Student: The target is the helix-hairpin-helix DNA-binding motif class 1 domain-containing protein.

Target sequence: MAKLVVREDAHLLFGFYSKQEREMFNLLISVNGVGPASAMMMLSTLNLDEIAGAIGSGNSALLQKVKGIGMKSAQRIIIDLRDKMSIFVGSGEISLNQNNKIKNETLNALEVLGVPKKIAERHIDLLLKENPDSSVEELIKNILKKL

Starting minibinder: PKYEIEFEDNIASVFFEKDATDEDYYSGFEKALELYQKKGMLAQFYLPEINKKVLDIANKVGFLFEISQ

Predicted starting complex, target first:
């Protein structure tokens, strides 16, 4: 038992702050040749919208920008998961255009204020989960207070 | 504390020692949450054991988790 024997002395727990992050992780690792390390790398590099969008549109080039993801892996991910991305696009379907507008406006404003998109998006997602009716101004205010 | 944190590729790896206490688990999970909230870091945790108490602590801090074998 040479390859990962050290892992038998420890159990690895992957932490997520949203159900959608956890669901994307589970979908990614279901693809042959994509393990937990690759899935964590994808989630650390791209946000959920970018991953789901690339898979849904067949944009293998974007997926290949992730460290450790080559052409074969990117294509397997797209083929296996394309039909399963609607739960990420359709989340909040009734408010889809409104939530996307509010989220994008908030992201843009925070980027101008120097907050990286990855950080801003995670905070926006958390705040909208708690209070789906949040305005752009409320999101900016609350996110800046937490920084 | 009975844990160490290593950083690579915007991921925080938290290694709990075998004699980590409940307080060490709370502290380690809270530190990981702080790194997520302030720096956008994902976290993974190396546990000497997985049991209901440790998972309950992680949930109380606010983690949703998946276990790898």
């Amino acid at each position: 038992m040479a390859k990962l024997v050290v892992r038998e002395d420890a159990h690895l727990l992957f932490g997520f702050y949203s159900k959608q992050e956890r669901e994307m992780f589970n979908l990614l690792i279901s693809v042959n040749g994509v393990g937990p390390a690759s899935a964590m790398m994808m989630l650390s590099t791209l946000n959920l919208d970018e991953i789901a969008g690339a898979i849904g549109s067949g944009n293998s080039a974007l997926l290949q920008k992730v460290k450790g993801i080559g052409m074969k892996s990117a294509q397997r991910i797209i083929i296996d998961l394309r039909d399963k991305m609607s739960i990420f696009v359709g989340s909040g379907e009734i408010s889809l255009n409104q939530n996307n507008k509010i989220k994008n406006e908030t992201l843009n404003a925070l980027e101008v204020l120097g907050v990286p998109k990855k950080i801003a998006e995670r905070h926006i997602d958390l705040l909208l989960k708690e209070n789906p009716d949040s305005s752009v101004e409320e999101l900016i205010k609350n996110i800046l207070k937490k920084l | 504390p009975k844990y160490e944190i290593e950083f690579e590729d915007n991921i925080a790896s938290v290694f709990f020692e075998k004699d980590a206490t409940d307080e060490d688990y709370y502290s380690g999970f809270e530190k990981a949450l702080e790194l997520y909230q302030k720096k956008g870091m994902l976290a993974q945790f190396y546990l000497p054991e997985i049991n209901k108490k440790v998972l309950d602590i992680a949930n109380k801090v606010g983690f949703l988790f998946e276990i790898s074998q």

Tutor: All structures and binding outcomes here are computed predictions, not measurements.

Student: What does N10L+Q44L+Y46F+L47I do? Binder N10 grazes target S44, while Q44, Y46 and L47 line the target's H11–F14 strand.

Tutor: By the model, this variant is far less likely to bind than the start. It has no reliable placement on the target, so contacts cannot single out a cause.

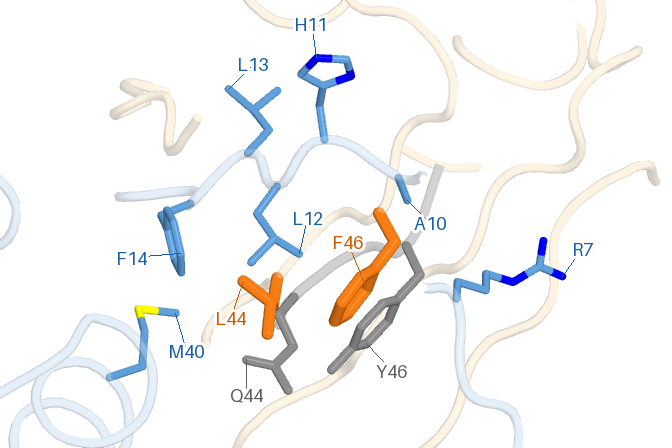
Q44L+Y46F near target L12 and F14, with old side chains gray, new ones orange and target residues blue. Only one of the repeated predictions is pictured each time, with dashes for its possible hydrogen bonds; the text counts only contacts that most of the models share.

Student: And A43L+L47V? These strand positions pair with the backbone of target G15 and H11, and L47 contacts target L13.

Tutor: The model makes binding far less likely. No trustworthy complex emerges to explain why.

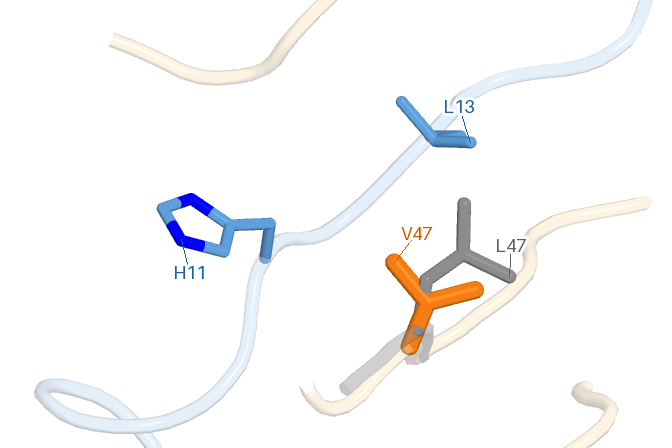
L47V beside target H11 and L13.

Student: What about Q44V+F45Y+L47W+L64Y? The first three cover target L12, L13 and F14; L64 meets target F16, S18, K19 and R22.

Tutor: It too is far less likely to bind, and the model cannot place it with confidence. Larger rings might crowd the paired strands, but no single mutation can be blamed.

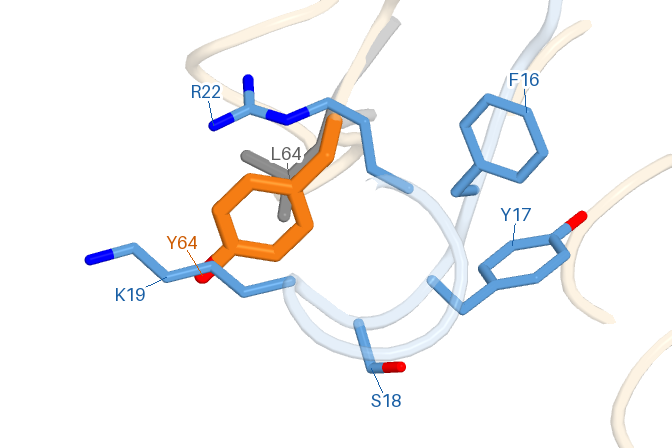
L64Y near target F16, K19 and R22.

Student: How does I11F+E66D fare? I11 touches target M40 and S44. E66 forms a salt bridge with target R22, hydrogen-bonds to N26 and lies against F16 and F25.

Tutor: Predicted binding is less likely. F11 retains only target M40. D66 keeps its bond to target N26 but loses the salt bridge and both aromatic contacts, so aspartate may be too short.

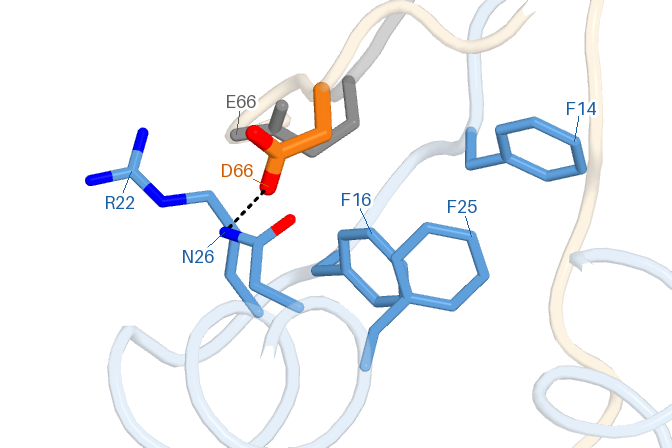
E66D among target F16, R22, F25 and N26.

Student: And Y36L+L42A+I50Y+E66D? Besides E66, that changes Y36, against target Y17, R122 and L126; L42, against target M40, L43, S44 and R122; and I50, against target H11.

Tutor: The model rates it far less likely to bind and finds no dependable arrangement. Trimming two broadly contacting side chains may contribute.

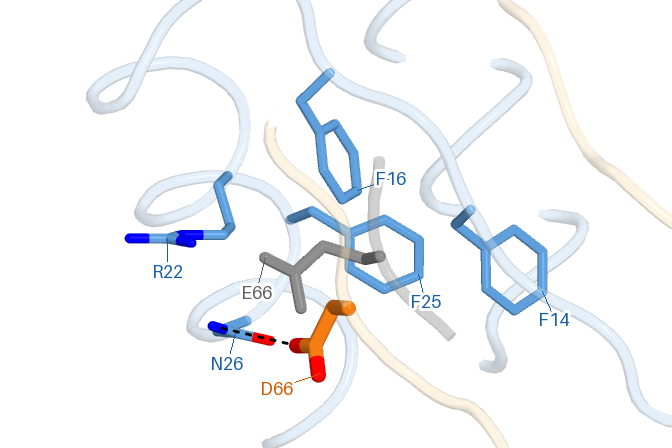
E66D beside target R22 and N26.

Student: What of Q37L+L42M? Q37, in the first helix, has a backbone hydrogen bond with target H123, and L42 occupies that patch around target L43.

Tutor: This one is more likely to bind, by the model, and becomes the incumbent. L37 rests against target R122, H123 and L126. M42 reaches target F16 and adds a backbone hydrogen bond with S44. Better nonpolar packing at either site could explain the gain.

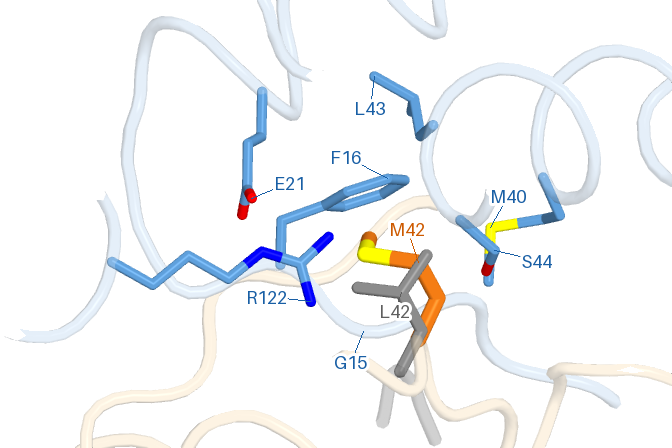
L42M among target F16, M40, L43 and S44.

Student: And Q44N+L47V? Q44 lies over target L12 and F14, and L47 over target L13.

Tutor: Binding becomes more likely in the model, so both mutations carry forward. The shorter residues keep those contacts, and binder I50 now reaches target L13. The strands may fit more closely, though the contacts reveal little.

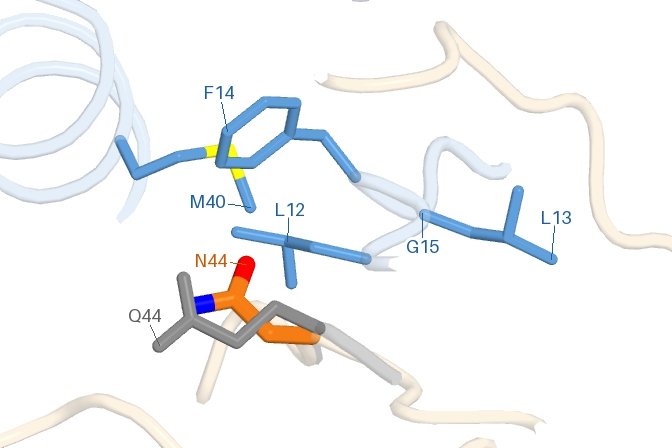
Q44N beside target L12 and F14.

Student: What happens with E17D+M42K+P48H+E66Q? Loop residues E17 and P48 brush target K3 and H11. M42 fills its largely nonpolar patch, and E66 pairs with target R22.

Tutor: The prediction is that it is far less likely to bind than the incumbent. K42 gains a salt bridge to target E21 but leaves F16 and M40, while Q66 loses target R22. The new charge pair probably cannot repay those losses.

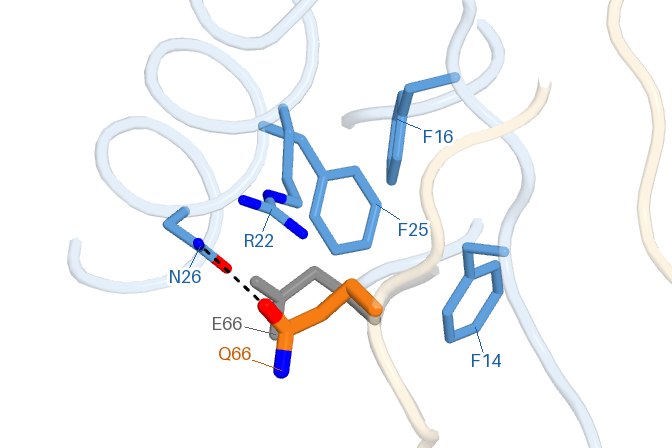
E66Q near target F16, R22 and N26.

Student: And K39Y+L64Y? K39 skims target I119, while L64 pairs with target F16's backbone and touches S18, K19 and R22.

Tutor: It is about as likely to bind, by the model, so the incumbent stays. Y39 remains peripheral. Y64 adds target Y17, but binder E66 loses its salt bridge, perhaps offsetting that.

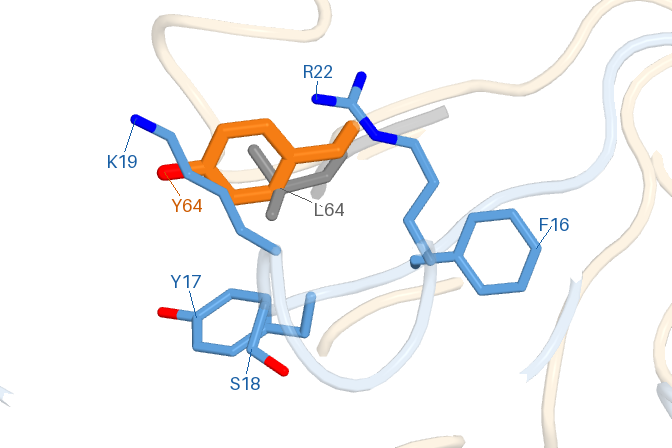
L64Y beside target F16, Y17 and R22.

Student: What about F15Y+L64Y? Binder F15, on the second strand, rests against target R7.

Tutor: Again the modelled likelihood hardly moves, and neither mutation is kept. Y15 holds target R7, and the same trade accompanies Y64. The tyrosines seem to offer no net benefit.

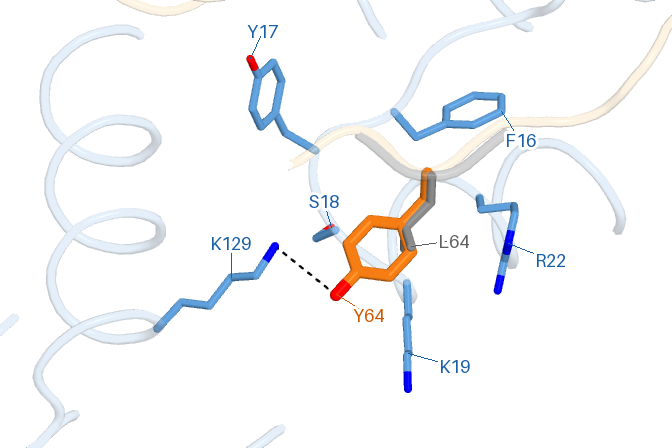
L64Y with target Y17, R22 and K129.

Student: And N10G+A43L+F65Y+S68A? N10 hydrogen-bonds to target S44, and A43 to target G15. F65 touches target L13 and G15, and S68 target L12 and F14.

Tutor: The model finds it more likely to bind, making it the incumbent. Binder L43 and A68 preserve the backbone pairing, while G10 and Y65 make only light contact. Backbone hydrogen bonds appear between binder D9 and target S44, and binder M41 and target R122, suggesting the interface resettles. No mutation earns sole credit. A43L and L47V, unfavorable together earlier, now coexist, so context evidently matters.

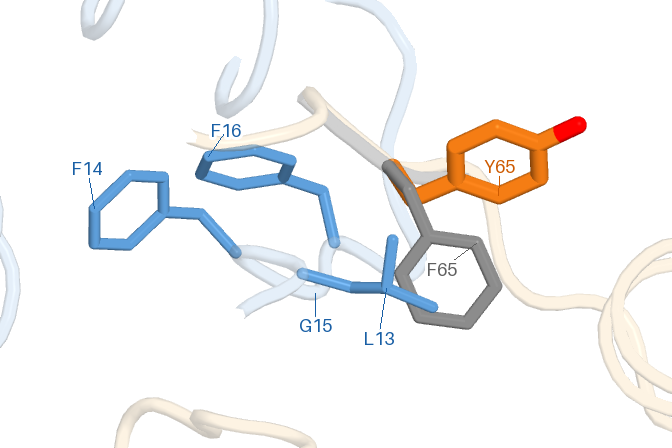
F65Y near target L13, F14 and F16.

Student: How about I11V+M41F? I11 contacts target M40, and binder M41 has that backbone bond to target R122.

Tutor: The predicted chance of binding is essentially unchanged, and the incumbent stands. V11 draws back from target M40. F41 keeps the bond, which presumably needs no particular side chain.

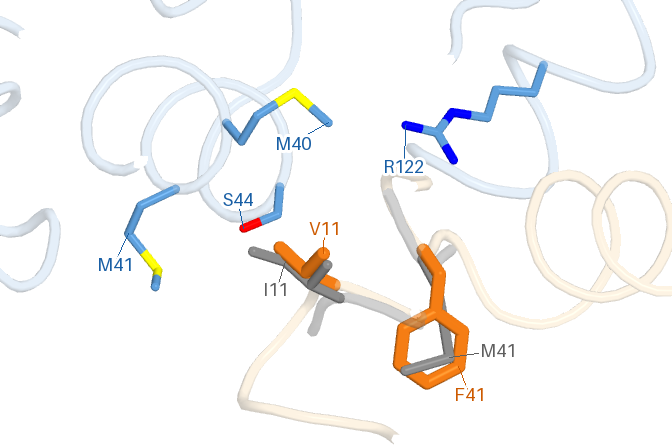
I11V+M41F with target M40, S44 and R122.

Student: And L37K+A68L? L37 lies against target R122, H123 and L126; A68 pairs with target L12's backbone and touches F14.

Tutor: That is less likely to bind, according to the model. K37 swaps its contacts for target Y17, and the nearby binder loop loses its bonds to target R122. L68 reaches target F25, I29 and P36 but gives up the backbone pairing. Either disruption could be responsible.

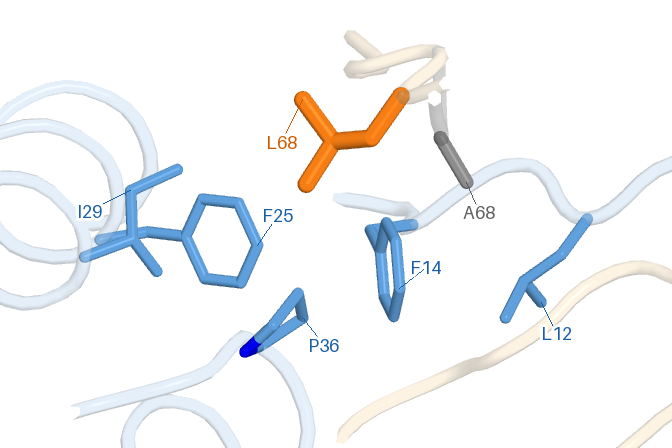
A68L among target L12, F14, F25, I29 and P36.

Student: What does L33P+M42Q+L43F+E66I do? L33 touches target Y17, M42 and E66 both touch target F16, and binder L43 pairs with target G15.

Tutor: It makes binding far less likely in the model. F43 gains target Y17, and Q42 trades target F16 for E21. I66 loses the salt bridge and the bonds to target F14 and N26. Those losses probably matter, and proline may also distort the helix.

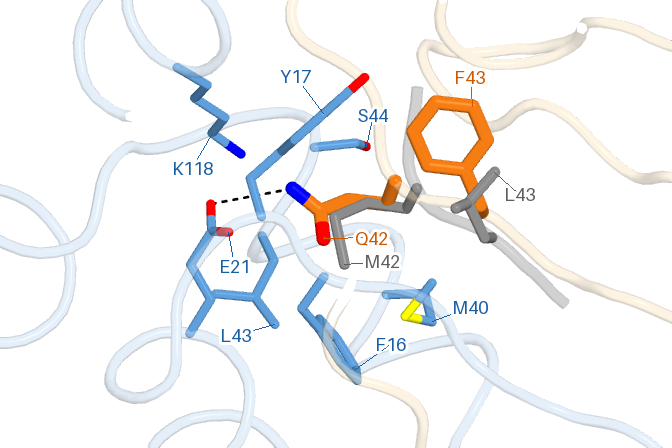
M42Q+L43F near target F16, Y17, E21 and M40.

Student: And E6D+Y36P? E6 forms a salt bridge with target R7. Y36 sits against target Y17 and R122 and hydrogen-bonds to E21.

Tutor: By the model, it is far less likely to bind. D6 has no lasting contact, and P36 scarcely reaches the target. Lost reach and a proline within the helix are both plausible causes.

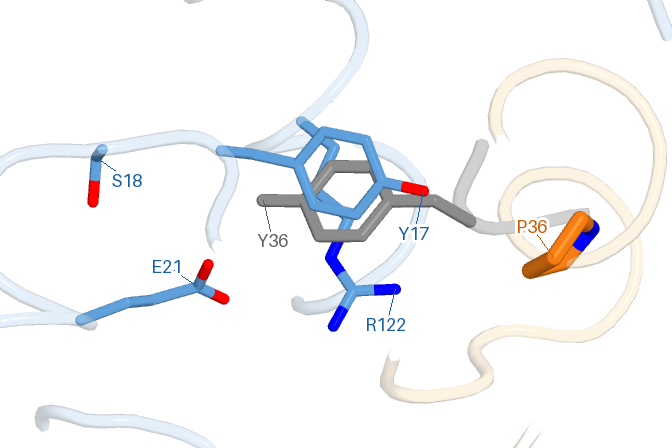
Y36P beside target Y17, E21 and R122.

Student: What about Y46M+F63Y? Y46 covers target A10 and L12, while F63, in a loop, grazes target F16 and Y17.

Tutor: The model judges binding less likely. M46 keeps both partners and Y63 settles against target Y17, so the contacts do not explain the decline.

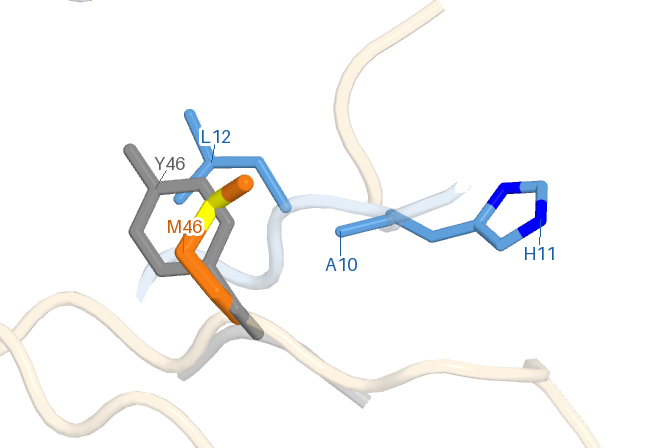
Y46M beside target A10, H11 and L12.

Student: And V61A+G62V, where the second helix ends? Both lightly touch target Y17, and G62 also skims target F16 and K129.

Tutor: This variant comes out far less likely to bind in the prediction. Neither new residue holds target Y17, and binder E6 loses its salt bridge. Glycine may permit a turn that valine strains, though its effect is not isolated.

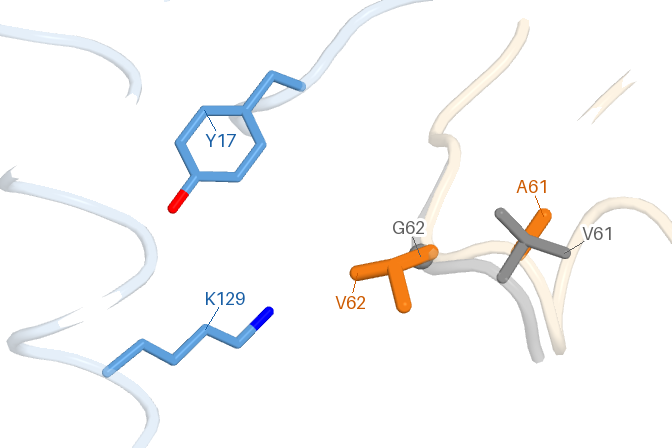
V61A+G62V near target Y17 and K129.

Student: How does Y36I+E49T+E66Q+A68E fare? Y36 bonds to target E21, E49 brushes target H11, E66 pairs with target R22, and A68 touches target L12 and F14.

Tutor: Binding is far less likely, by the model. I36 loses target E21, and Q66 loses target R22 and F16. T49 and E68 keep their contacts. The missing polar links may be costly, as may a charge beside nonpolar residues.

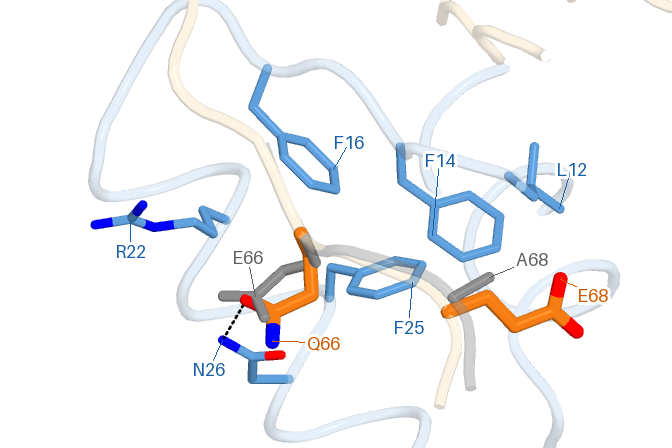
E66Q+A68E with target L12, F14, R22 and N26.

Student: Which design is best overall?

Tutor: The incumbent carrying N10G+Q37L+L42M+A43L+Q44N+L47V+F65Y+S68A. The model finds it far more likely to bind than the start, with a confidently predicted interface.

Final sequence: PKYEIEFEDGIASVFFEKDATDEDYYSGFEKALELYLKKGMMLNFYVPEINKKVLDIANKVGFLYEIAQ

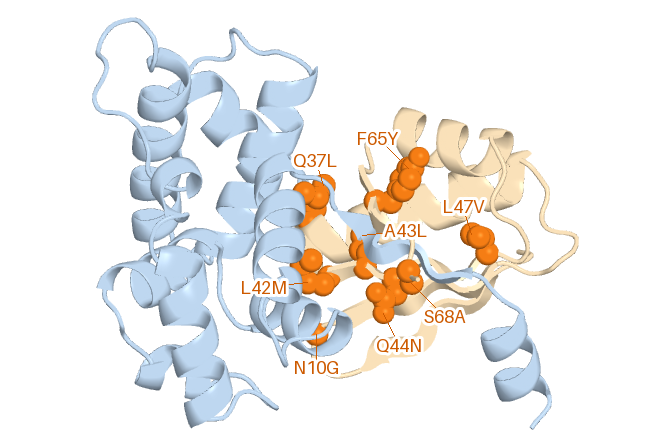
The final complex, with target pale blue, binder pale orange and side chains that differ from the start as orange spheres.

Student: So what does this target want from a binder?

Tutor: The predictions favor backbone pairing along both edges of the target's H11–F16 strand, through binder positions 43, 45 and 47 on one side and 64, 66 and 68 on the other. Compact residues suit 44, 47 and 68 in the best design.

Around that pairing, they favor leucine at 37 against target H123 and L126, and methionine at 42 against target F16, M40 and L43. Polar partners appear to need reach: tyrosine at 36 for target E21, glutamate at 6 for target R7, and glutamate at 66 for target R22 and N26. Every variant replacing E66 is predicted to be less likely to bind.

They disfavor variants with prolines in the first helix, lysine at 37, small or polar residues at 42, or valine replacing G62. Since the mutations always come in groups, each of these preferences remains an inference.